# Changing a minibinder against a Cyclobacteriaceae chromophore lyase

The target, a chromophore lyase from Cyclobacteriaceae or possibly one domain of it: MKKTVFFLLFILSISSFALAQERILEPLKVSQIRGINVFGKPVDNQTRCVHWHSDLDIIAIKFKCCDKYYPCFSCHEEEADHEHQVWPKTEFDQKAILCGVCGTELGIQEYMNSNNTCPKCQSAFNPGCSKHYHLYFETDPKQ

The starting binder, 63 residues long: QLPYPYPIIYDEMTEQQLEEFIQYLQQEIQQQQQQGNEKEVRKAERMLRKAQEQLEELRRQQQ

Modelled complex:
């Protein structure tokens, strides 16, 4: 009787643990936009992710080090088993920004000159991303 | 898993945030080592090194 009660309580405790585990967010699937794979943890089909998911968080960035699109630096950091690399200025003509709304790819310089607006579909990009250019692209030293 | 949706941007973290992140990563490494997840260990060790480097730099700037 006492041993059976302990066993049942132990089983219920394990079941509660498993149910709590189901409520923990699973890694999100890799999404595709116009046949372009987006890695990391996107939460919708417009490249919003677990780290950045405001209405304006609609870009993915191709990383120099692995040639893969991720929604943000943090998505890349959490998955990478390699050192990240930034795009050198000599390569700013390379397509490395994906518009999550329409799937057009922008050159790095084109994106920087876009005034936070997709040139194809006119969707607004998050203007705060310019504070983080140094995570993706070579920048001039501030000091 | 990282503590919820705050982005990992090392040079924007405070000293306290870096210390908390380092502790989290150390626990994650221990858990993943016990599970034999060598790839997850390498990922966490890489982030730990970067967080520790940033914390050291931040403390150097305060002197």
């Amino acid at each position: 009787m006492k041993k059976t009660v302990f066993f049942l309580l132990f089983i219920l405790s394990i079941s509660s643990f498993a149910l709590a585990q189901e409520r923990i967010l699973e890694p999100l699937k890799v999404s595709q936009i116009r046949g372009i794979n987006v890695f990391g943890k996107p939460v919708d089909n417009q490249t919003r992710c677990v780290h950045w998911h405001s209405d304006l968080d609609i870009i993915a960035i191709k990383f120099k080090c692995c040639d893969k699109y991720y929604p943000c630096f943090s998505c890349h950091e959490e998955e990478a088993d390699h050192e990240h690399q930034v795009w050198p200025k000599t390569e700013f003509d390379q397509k490395a920004i994906l518009c999550g709304v329409c799937g057009t790819e922008l050159g790095i310089q084109e994106y920087m000159n876009s005034n936070n607006t997709c040139p194809k579909c006119q969707s607004a990009f998050n203007p705060g991303c310019s504070k983080h250019y140094h995570l993706y692209f070579e920048t001039d030293p501030k000091q | 898993q990282l503590p919820y949706p705050y982005p990992i941007i090392y040079d924007e973290m405070t000293e306290q945030q870096l210390e908390e992140f380092i502790q989290y990563l150390q626990q994650e490494i221990q858990q993943q080592q016990q599970q034999g997840n060598e790839k997850e260990v390498r990922k966490a060790e890489r982030m730990l090194r970067k967080a520790q480097e940033q914390l050291e730099e931040l403390r150097r700037q305060q002197q």

The site on the target includes an acidic stretch from Glu77 to Glu83, neighbouring Phe73 and Ser74, and patches around His51 and His132. The binder meets it with an N-terminal loop and its second helix. Every structure and outcome here is a computed prediction, and no binding was measured.

## P5M

Q: The binder's loop residue Pro5 grazes the target's Val50 and His51. What does methionine do here?

A: Predicted binding is essentially unchanged, so the starting design stays. Met5 finds no lasting contact, which suggests that the proline's light touch contributes little.

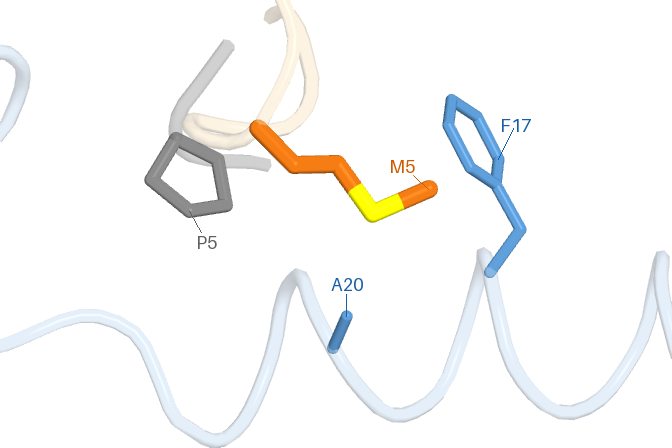
P5M with the target's Phe17 and Ala20, the old binder laid onto the new pose; the old side chain is gray, the new one orange and target residues blue. These views use one predicted model apiece and draw its polar contacts as dashes; only those that persist from model to model count as bonds in the text.

## E12R + R42M + R46N

Q: The binder's loop residue Glu12 hydrogen-bonds to the target's His132. On the binder's second helix, Arg42 brushes the target's Asp81, while Arg46 forms a salt bridge with Glu77, bonds to the His82 backbone and lies against His82 and Glu83. What if all three change?

A: The variant is far less likely to bind, by the model, and is dropped. It cannot be placed reliably on the target. Removing positive charge opposite an acidic surface may hurt, but no single change can be blamed.

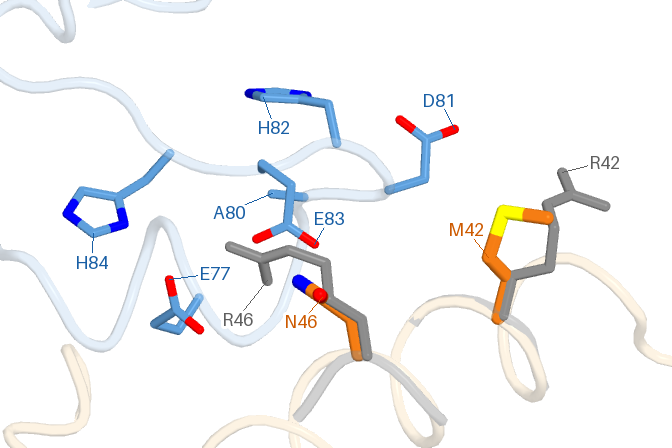
R46N and R42M laid onto the earlier pose, with the target's Glu77, Asp81, His82 and Glu83.

## K39R

Q: Lys39, on the binder's second helix, only skims the target's Asp81. How does arginine compare?

A: It is predicted to stabilize the complex, making this the best design so far. Arg39 rests against the target's Asp81, forms a salt bridge with it and bonds to the Glu79 backbone. The binder's Arg42 also pairs with Asp81. Arginine's broad guanidinium group probably reaches more oxygens than lysine's single amine.

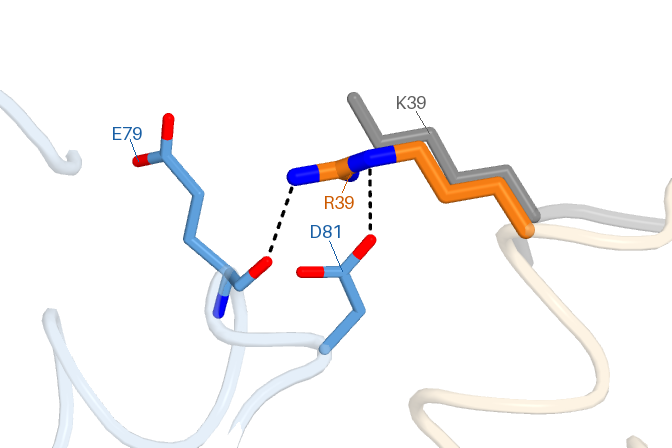
K39R with the target's Glu79 and Asp81.

## E12S

Q: The binder's Glu12 leans on the target's His132 and hydrogen-bonds to it. What happens with serine?

A: Predicted binding diminishes, and Glu12 stays. Ser12 hardly reaches the histidine, so although its hydroxyl can form hydrogen bonds, the side chain is probably too short.

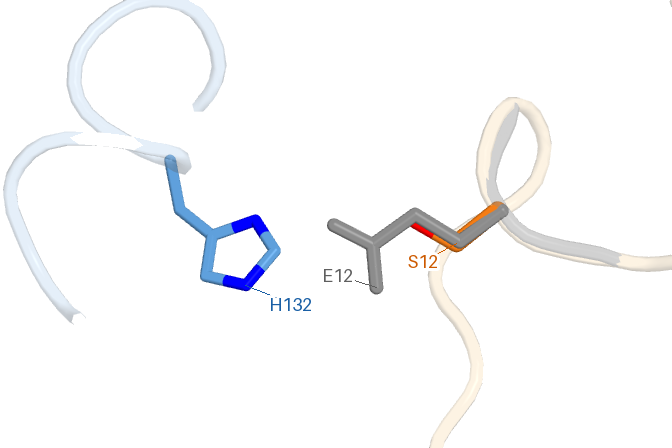
E12S with the target's His132.

## I8L

Q: The binder's loop residue Ile8 bonds through its backbone to the target's Ser74 and rests against Glu78. How does its isomer, leucine, fare?

A: The change is predicted to destabilize the complex and is not kept. Leu8 retains the backbone bond but loses the Glu78 contact. Isoleucine branches nearer the backbone, which may suit this loop's shape better.

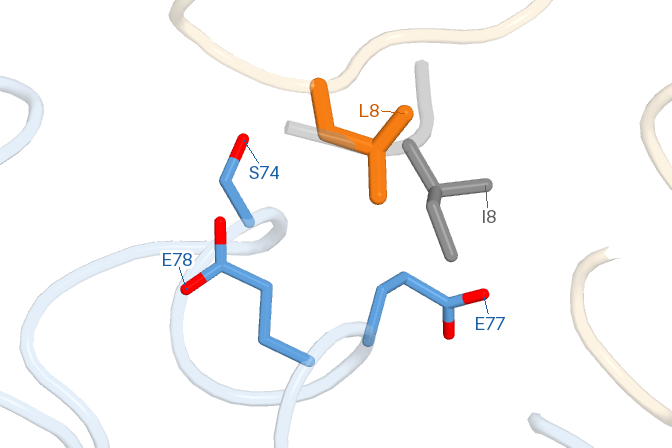
I8L with the target's Ser74, Glu77 and Glu78.

## R46S

Q: The binder's Arg46 pairs with the target's Glu77, bonds to the Glu77 and His82 backbones, and lies along His82 and Glu83. What does serine do in its place?

A: By the model, this variant is less likely to bind, so Arg46 remains. Ser46 hydrogen-bonds to the target's Glu83, and the binder's Lys50 gains contacts with Glu77, Glu83 and His84. These apparently cannot replace arginine's combination of charge and backbone bonding.

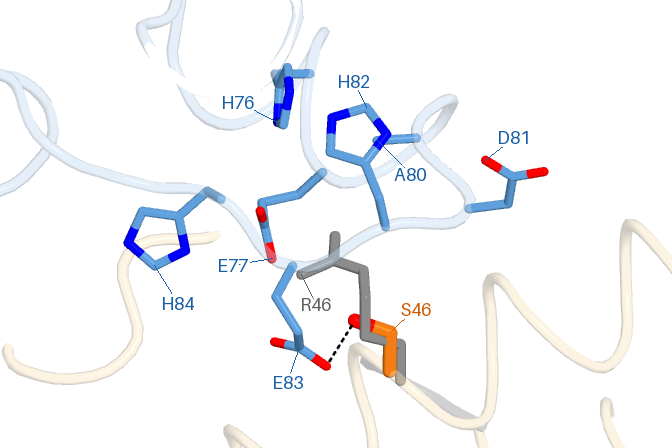
R46S with the target's Glu77, His82, Glu83 and His84.

## R46W

Q: What if the binder's Arg46, with its links to the target's Glu77, His82 and Glu83, becomes tryptophan?

A: Predicted binding falls sharply, and the variant is set aside. No trustworthy pose emerges. A rigid, uncharged indole probably cannot fit among these oxygens and satisfy them as arginine does.

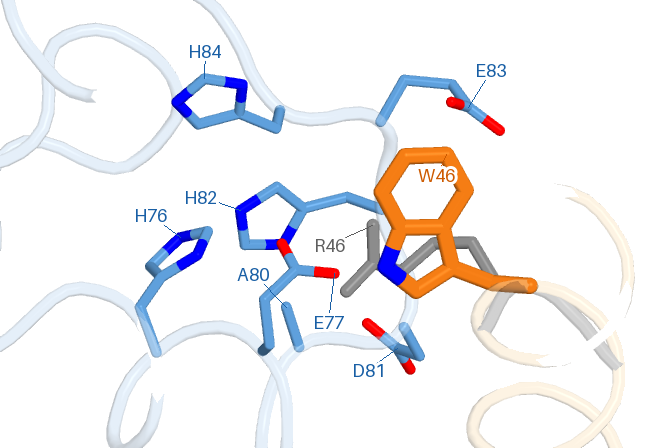
R46W laid onto the earlier pose, with the target's Glu77, His82 and Glu83.

## R42V

Q: The binder's Arg42 now has a salt bridge to the target's Asp81. What follows from a change to valine?

A: The variant is about as likely to bind, by the model, and Arg42 stays. Val42 sits against Asp81, while the binder's Arg39 loses its bond to the target's Glu79 backbone. The salt bridge from position 42 seems dispensable, perhaps because exposed ion pairs compete with water.

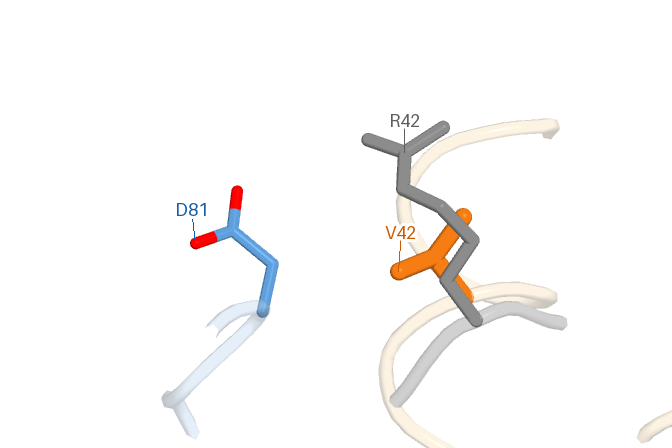
R42V with the target's Asp81.

## K43R

Q: Lys43, on the binder's second helix, lies against the target's Glu79 and Asp81. What is the effect of arginine?

A: It is predicted to diminish binding and is not adopted. Arg43 bonds to the backbones of the target's Glu78, Glu79 and Ala80 and rests on Glu78 and Glu79, leaving Asp81. These contacts look favorable and do not explain the result.

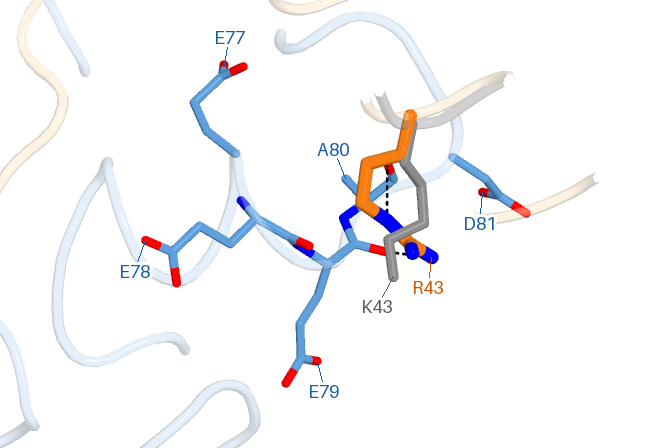
K43R with the target's Glu78, Glu79, Ala80 and Asp81.

## E12L

Q: The binder's Glu12 both touches and hydrogen-bonds to the target's His132. How does leucine do there?

A: The model expects a less stable complex, so glutamate is retained. Leu12 makes only glancing contact and has no polar tip. Together with serine, it suggests that this position needs both reach and a hydrogen-bonding group.

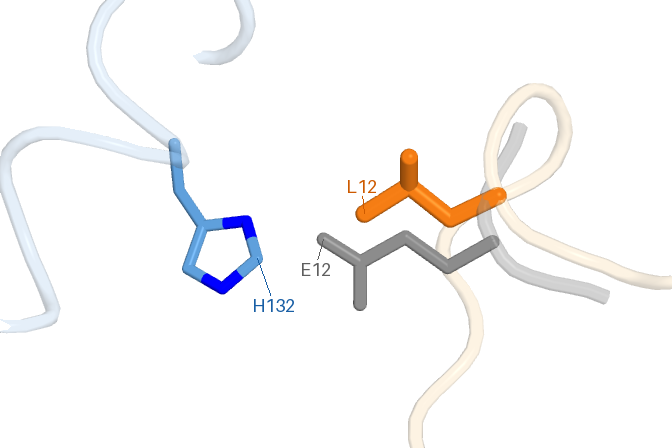
E12L with the target's His132.

## D11P

Q: The binder's loop residue Asp11 hydrogen-bonds to the target's His134. What does proline bring?

A: It is predicted to destabilize the complex severely and is discarded. The model finds no dependable placement. Proline removes the carboxylate and backbone NH and restricts the loop's shape, any of which could matter.

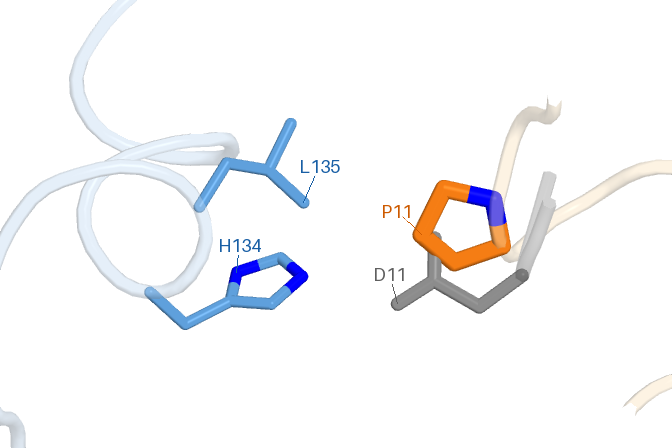
D11P laid onto the earlier pose, with the target's His134 and Leu135.

## Y6F + I8L + M47R

Q: In the binder's loop, Tyr6 brushes the target's His51, and Ile8 bonds to Ser74 and touches Glu78. Met47, on the binder's second helix, also touches Glu78. How do these changes fare together?

A: The combination is less likely to bind, by the model, and is dropped. Phe6 still brushes His51, Leu8 only grazes Ser74, and Arg47 bonds to the target's Glu77 backbone. I8L is a suspect, given its result alone, but this variant cannot separate the effects.

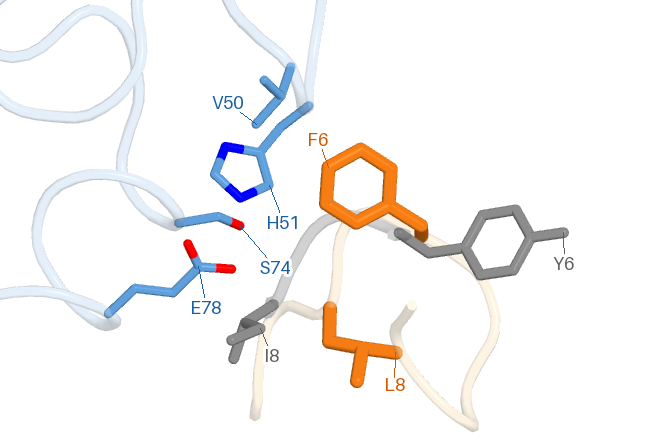
I8L and Y6F with the target's Val50, His51, Ser74 and Glu78.

## P7Y

Q: The binder's loop residue Pro7 nestles against the target's His51 and Trp52. What does tyrosine do?

A: Predicted binding holds about level, and Pro7 stays. Tyr7 meets the same rings, suggesting that this patch tolerates a larger side chain without rewarding size alone.

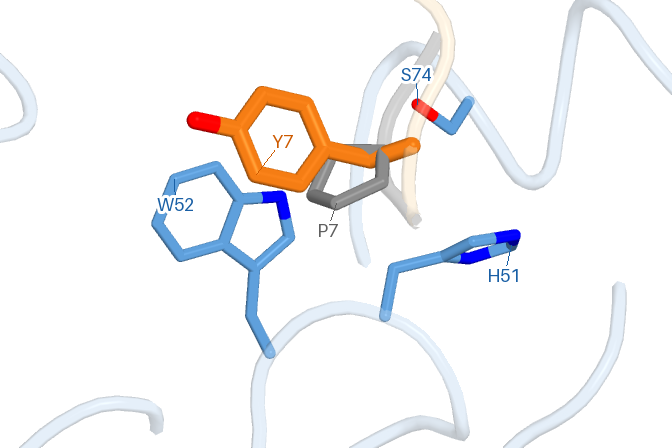
P7Y with the target's His51, Trp52 and Ser74.

## M47R

Q: The binder's Met47 rests on the target's Glu78. What does arginine do without accompanying changes?

A: It is predicted to boost binding and joins K39R in the best design so far. Arg47 lies along the target's Glu77 and Glu78 and bonds to both backbones. The binder's Lys43 gains a salt bridge to Glu79, its Pro5 settles on Val50, and its Ile8 shifts its packing from Glu78 to Ser74.

Arginine probably preserves methionine's long contact surface while adding donors for the carbonyl oxygens. The loop changes evidently outweighed this benefit in Y6F + I8L + M47R.

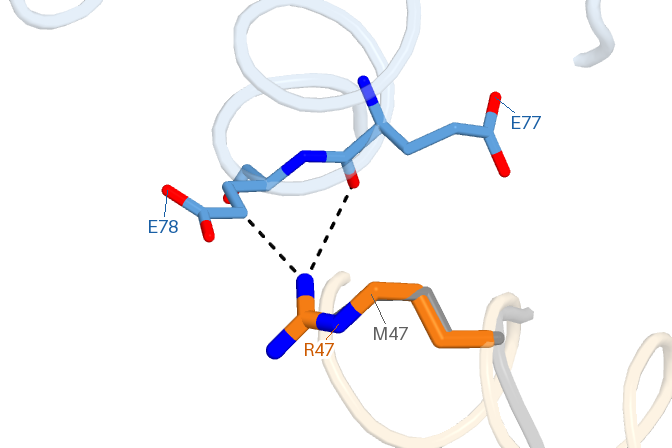
M47R with the target's Glu77 and Glu78.

## R46W

Q: With Arg47 beside it, the binder's Arg46 pairs with the target's Glu77, touches Asp81 and bonds to the Glu77, Ala80 and His82 backbones. How does tryptophan fare in this setting?

A: The variant is much less likely to bind, by the model, and is rejected. Its pose is again uncertain, so the neighbouring arginine apparently cannot take over the role of Arg46.

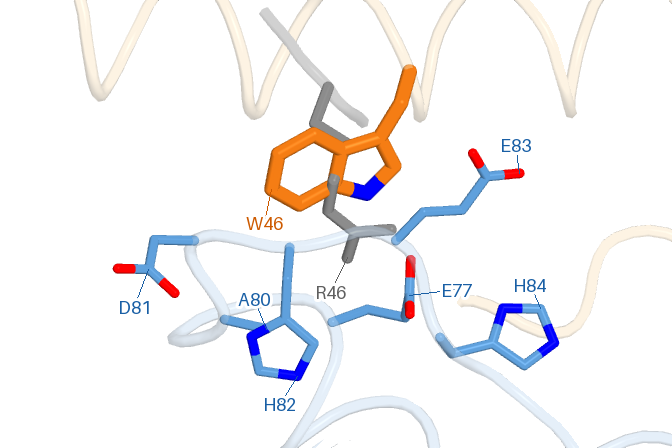
R46W with the target's Glu77, Ala80, Asp81 and His82.

## P7I + R39G + K50R

Q: The binder's Pro7 now touches the target's Trp52, and its Arg39 engages Asp81 and the Glu79 backbone. Its Lys50, on the second helix, pairs with the target's Glu77. What comes of changing all three?

A: Together the changes are predicted to stabilize the complex, giving a new best design so far. Ile7 contacts both His51 and Trp52. Gly39 and Arg50 have no persistent partners, and the binder's Arg42 and Lys43 lose their salt bridges.

Better nonpolar packing at position 7 might contribute, but no change is isolated, and the lost contacts leave the gain largely unexplained. Arg39, helpful earlier, is not required in this combination.

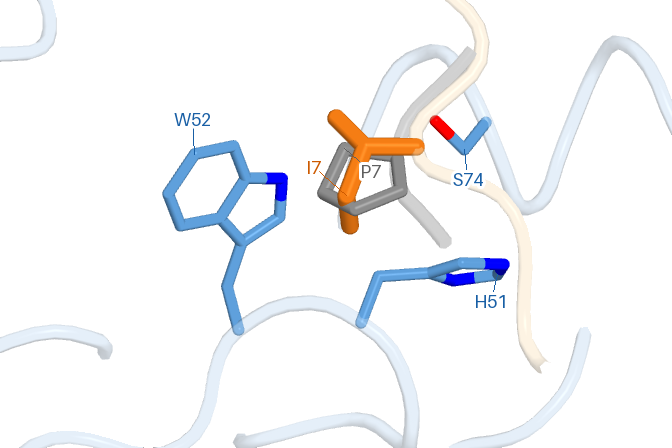
P7I with the target's His51, Trp52 and Ser74.

## Q34R + Q54R + E56R

Q: Gln34 on the binder's first helix, and Gln54 and Glu56 on its second, have no regular contact with the target. What if all become arginine?

A: Binding is predicted to diminish, and the changes are left out. None of the new arginines engages the target. The binder's Arg50 gains a salt bridge to Glu77, while its Arg49 loses one to Glu83. The cause is unclear, but extra positive charge does not automatically help.

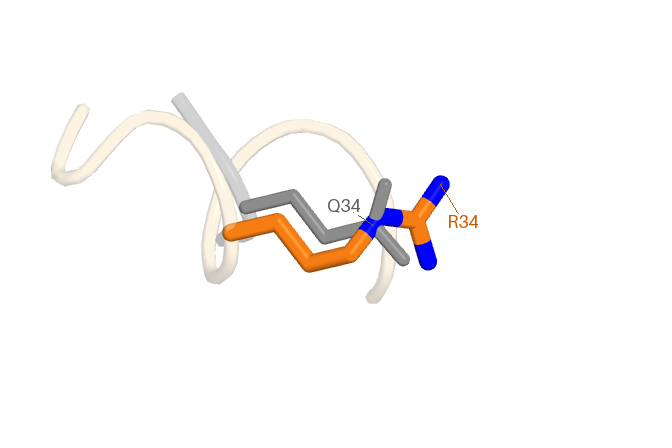
Q34R, with no target residue close enough to be drawn.

## I8L

Q: The binder's Ile8 now fits against the target's Ser74 and Glu77, keeping its backbone bond to Ser74. How does leucine compare here?

A: The change is predicted to destabilize the complex greatly, so Ile8 stays. Leu8 keeps the same contacts, which therefore cannot explain the drop. A preference for isoleucine's branching is a plausible inference from all the leucine variants.

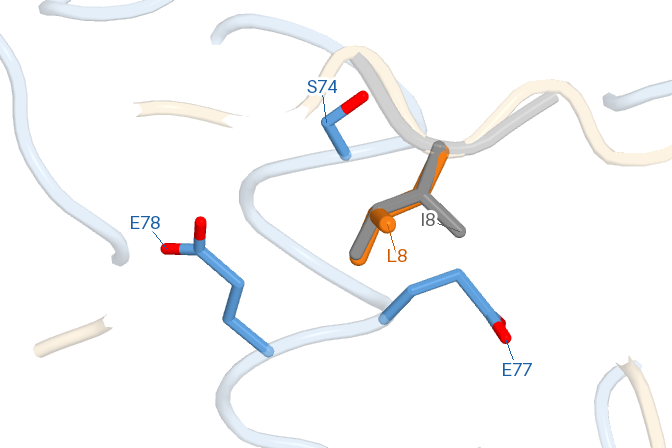
I8L with the target's Ser74, Glu77 and Glu78.

## What this target wants from a binder

The best design overall carries P7I + K39G + M47R + K50R relative to the start. By the model, it is far more likely to bind than the starting design, and its interface is predicted with confidence.

Its sequence: QLPYPYIIIYDEMTEQQLEEFIQYLQQEIQQQQQQGNEGEVRKAERRLRRAQEQLEELRRQQQ

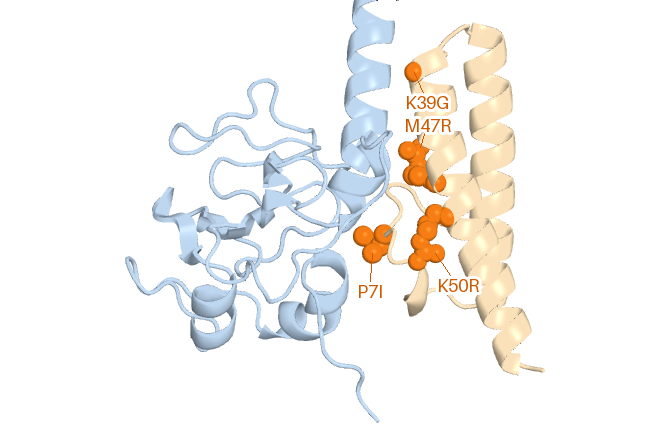
The whole final complex, with the target pale blue, the binder pale orange and the side chains that differ from the start as orange spheres.

On the binder's second helix, the predictions favor arginines at 46 and 47, which offer positive charge and hydrogen-bond donors to the target's Glu77 and nearby backbone oxygens. They prefer lysine to arginine at 43, beside the target's Glu79. The binder's Arg49 pairs with the target's Glu83 but was never varied, while positions 39 and 42 appear more forgiving.

In the binder's loop, they favor isoleucine at 8 against the target's Ser74, aspartate at 11 for His134, and a long polar glutamate at 12 for His132. Position 7 accepts several side chains that can cover the target's His51 and Trp52. The binder's Ile9 contacts the target's His132 and Leu135, and its Tyr10 contacts Phe73 and Glu77, though neither was tested.

The predictions argue against serine or tryptophan at binder position 46, leucine at 8, proline at 11, serine or leucine at 12, and adding arginines wholesale away from the interface.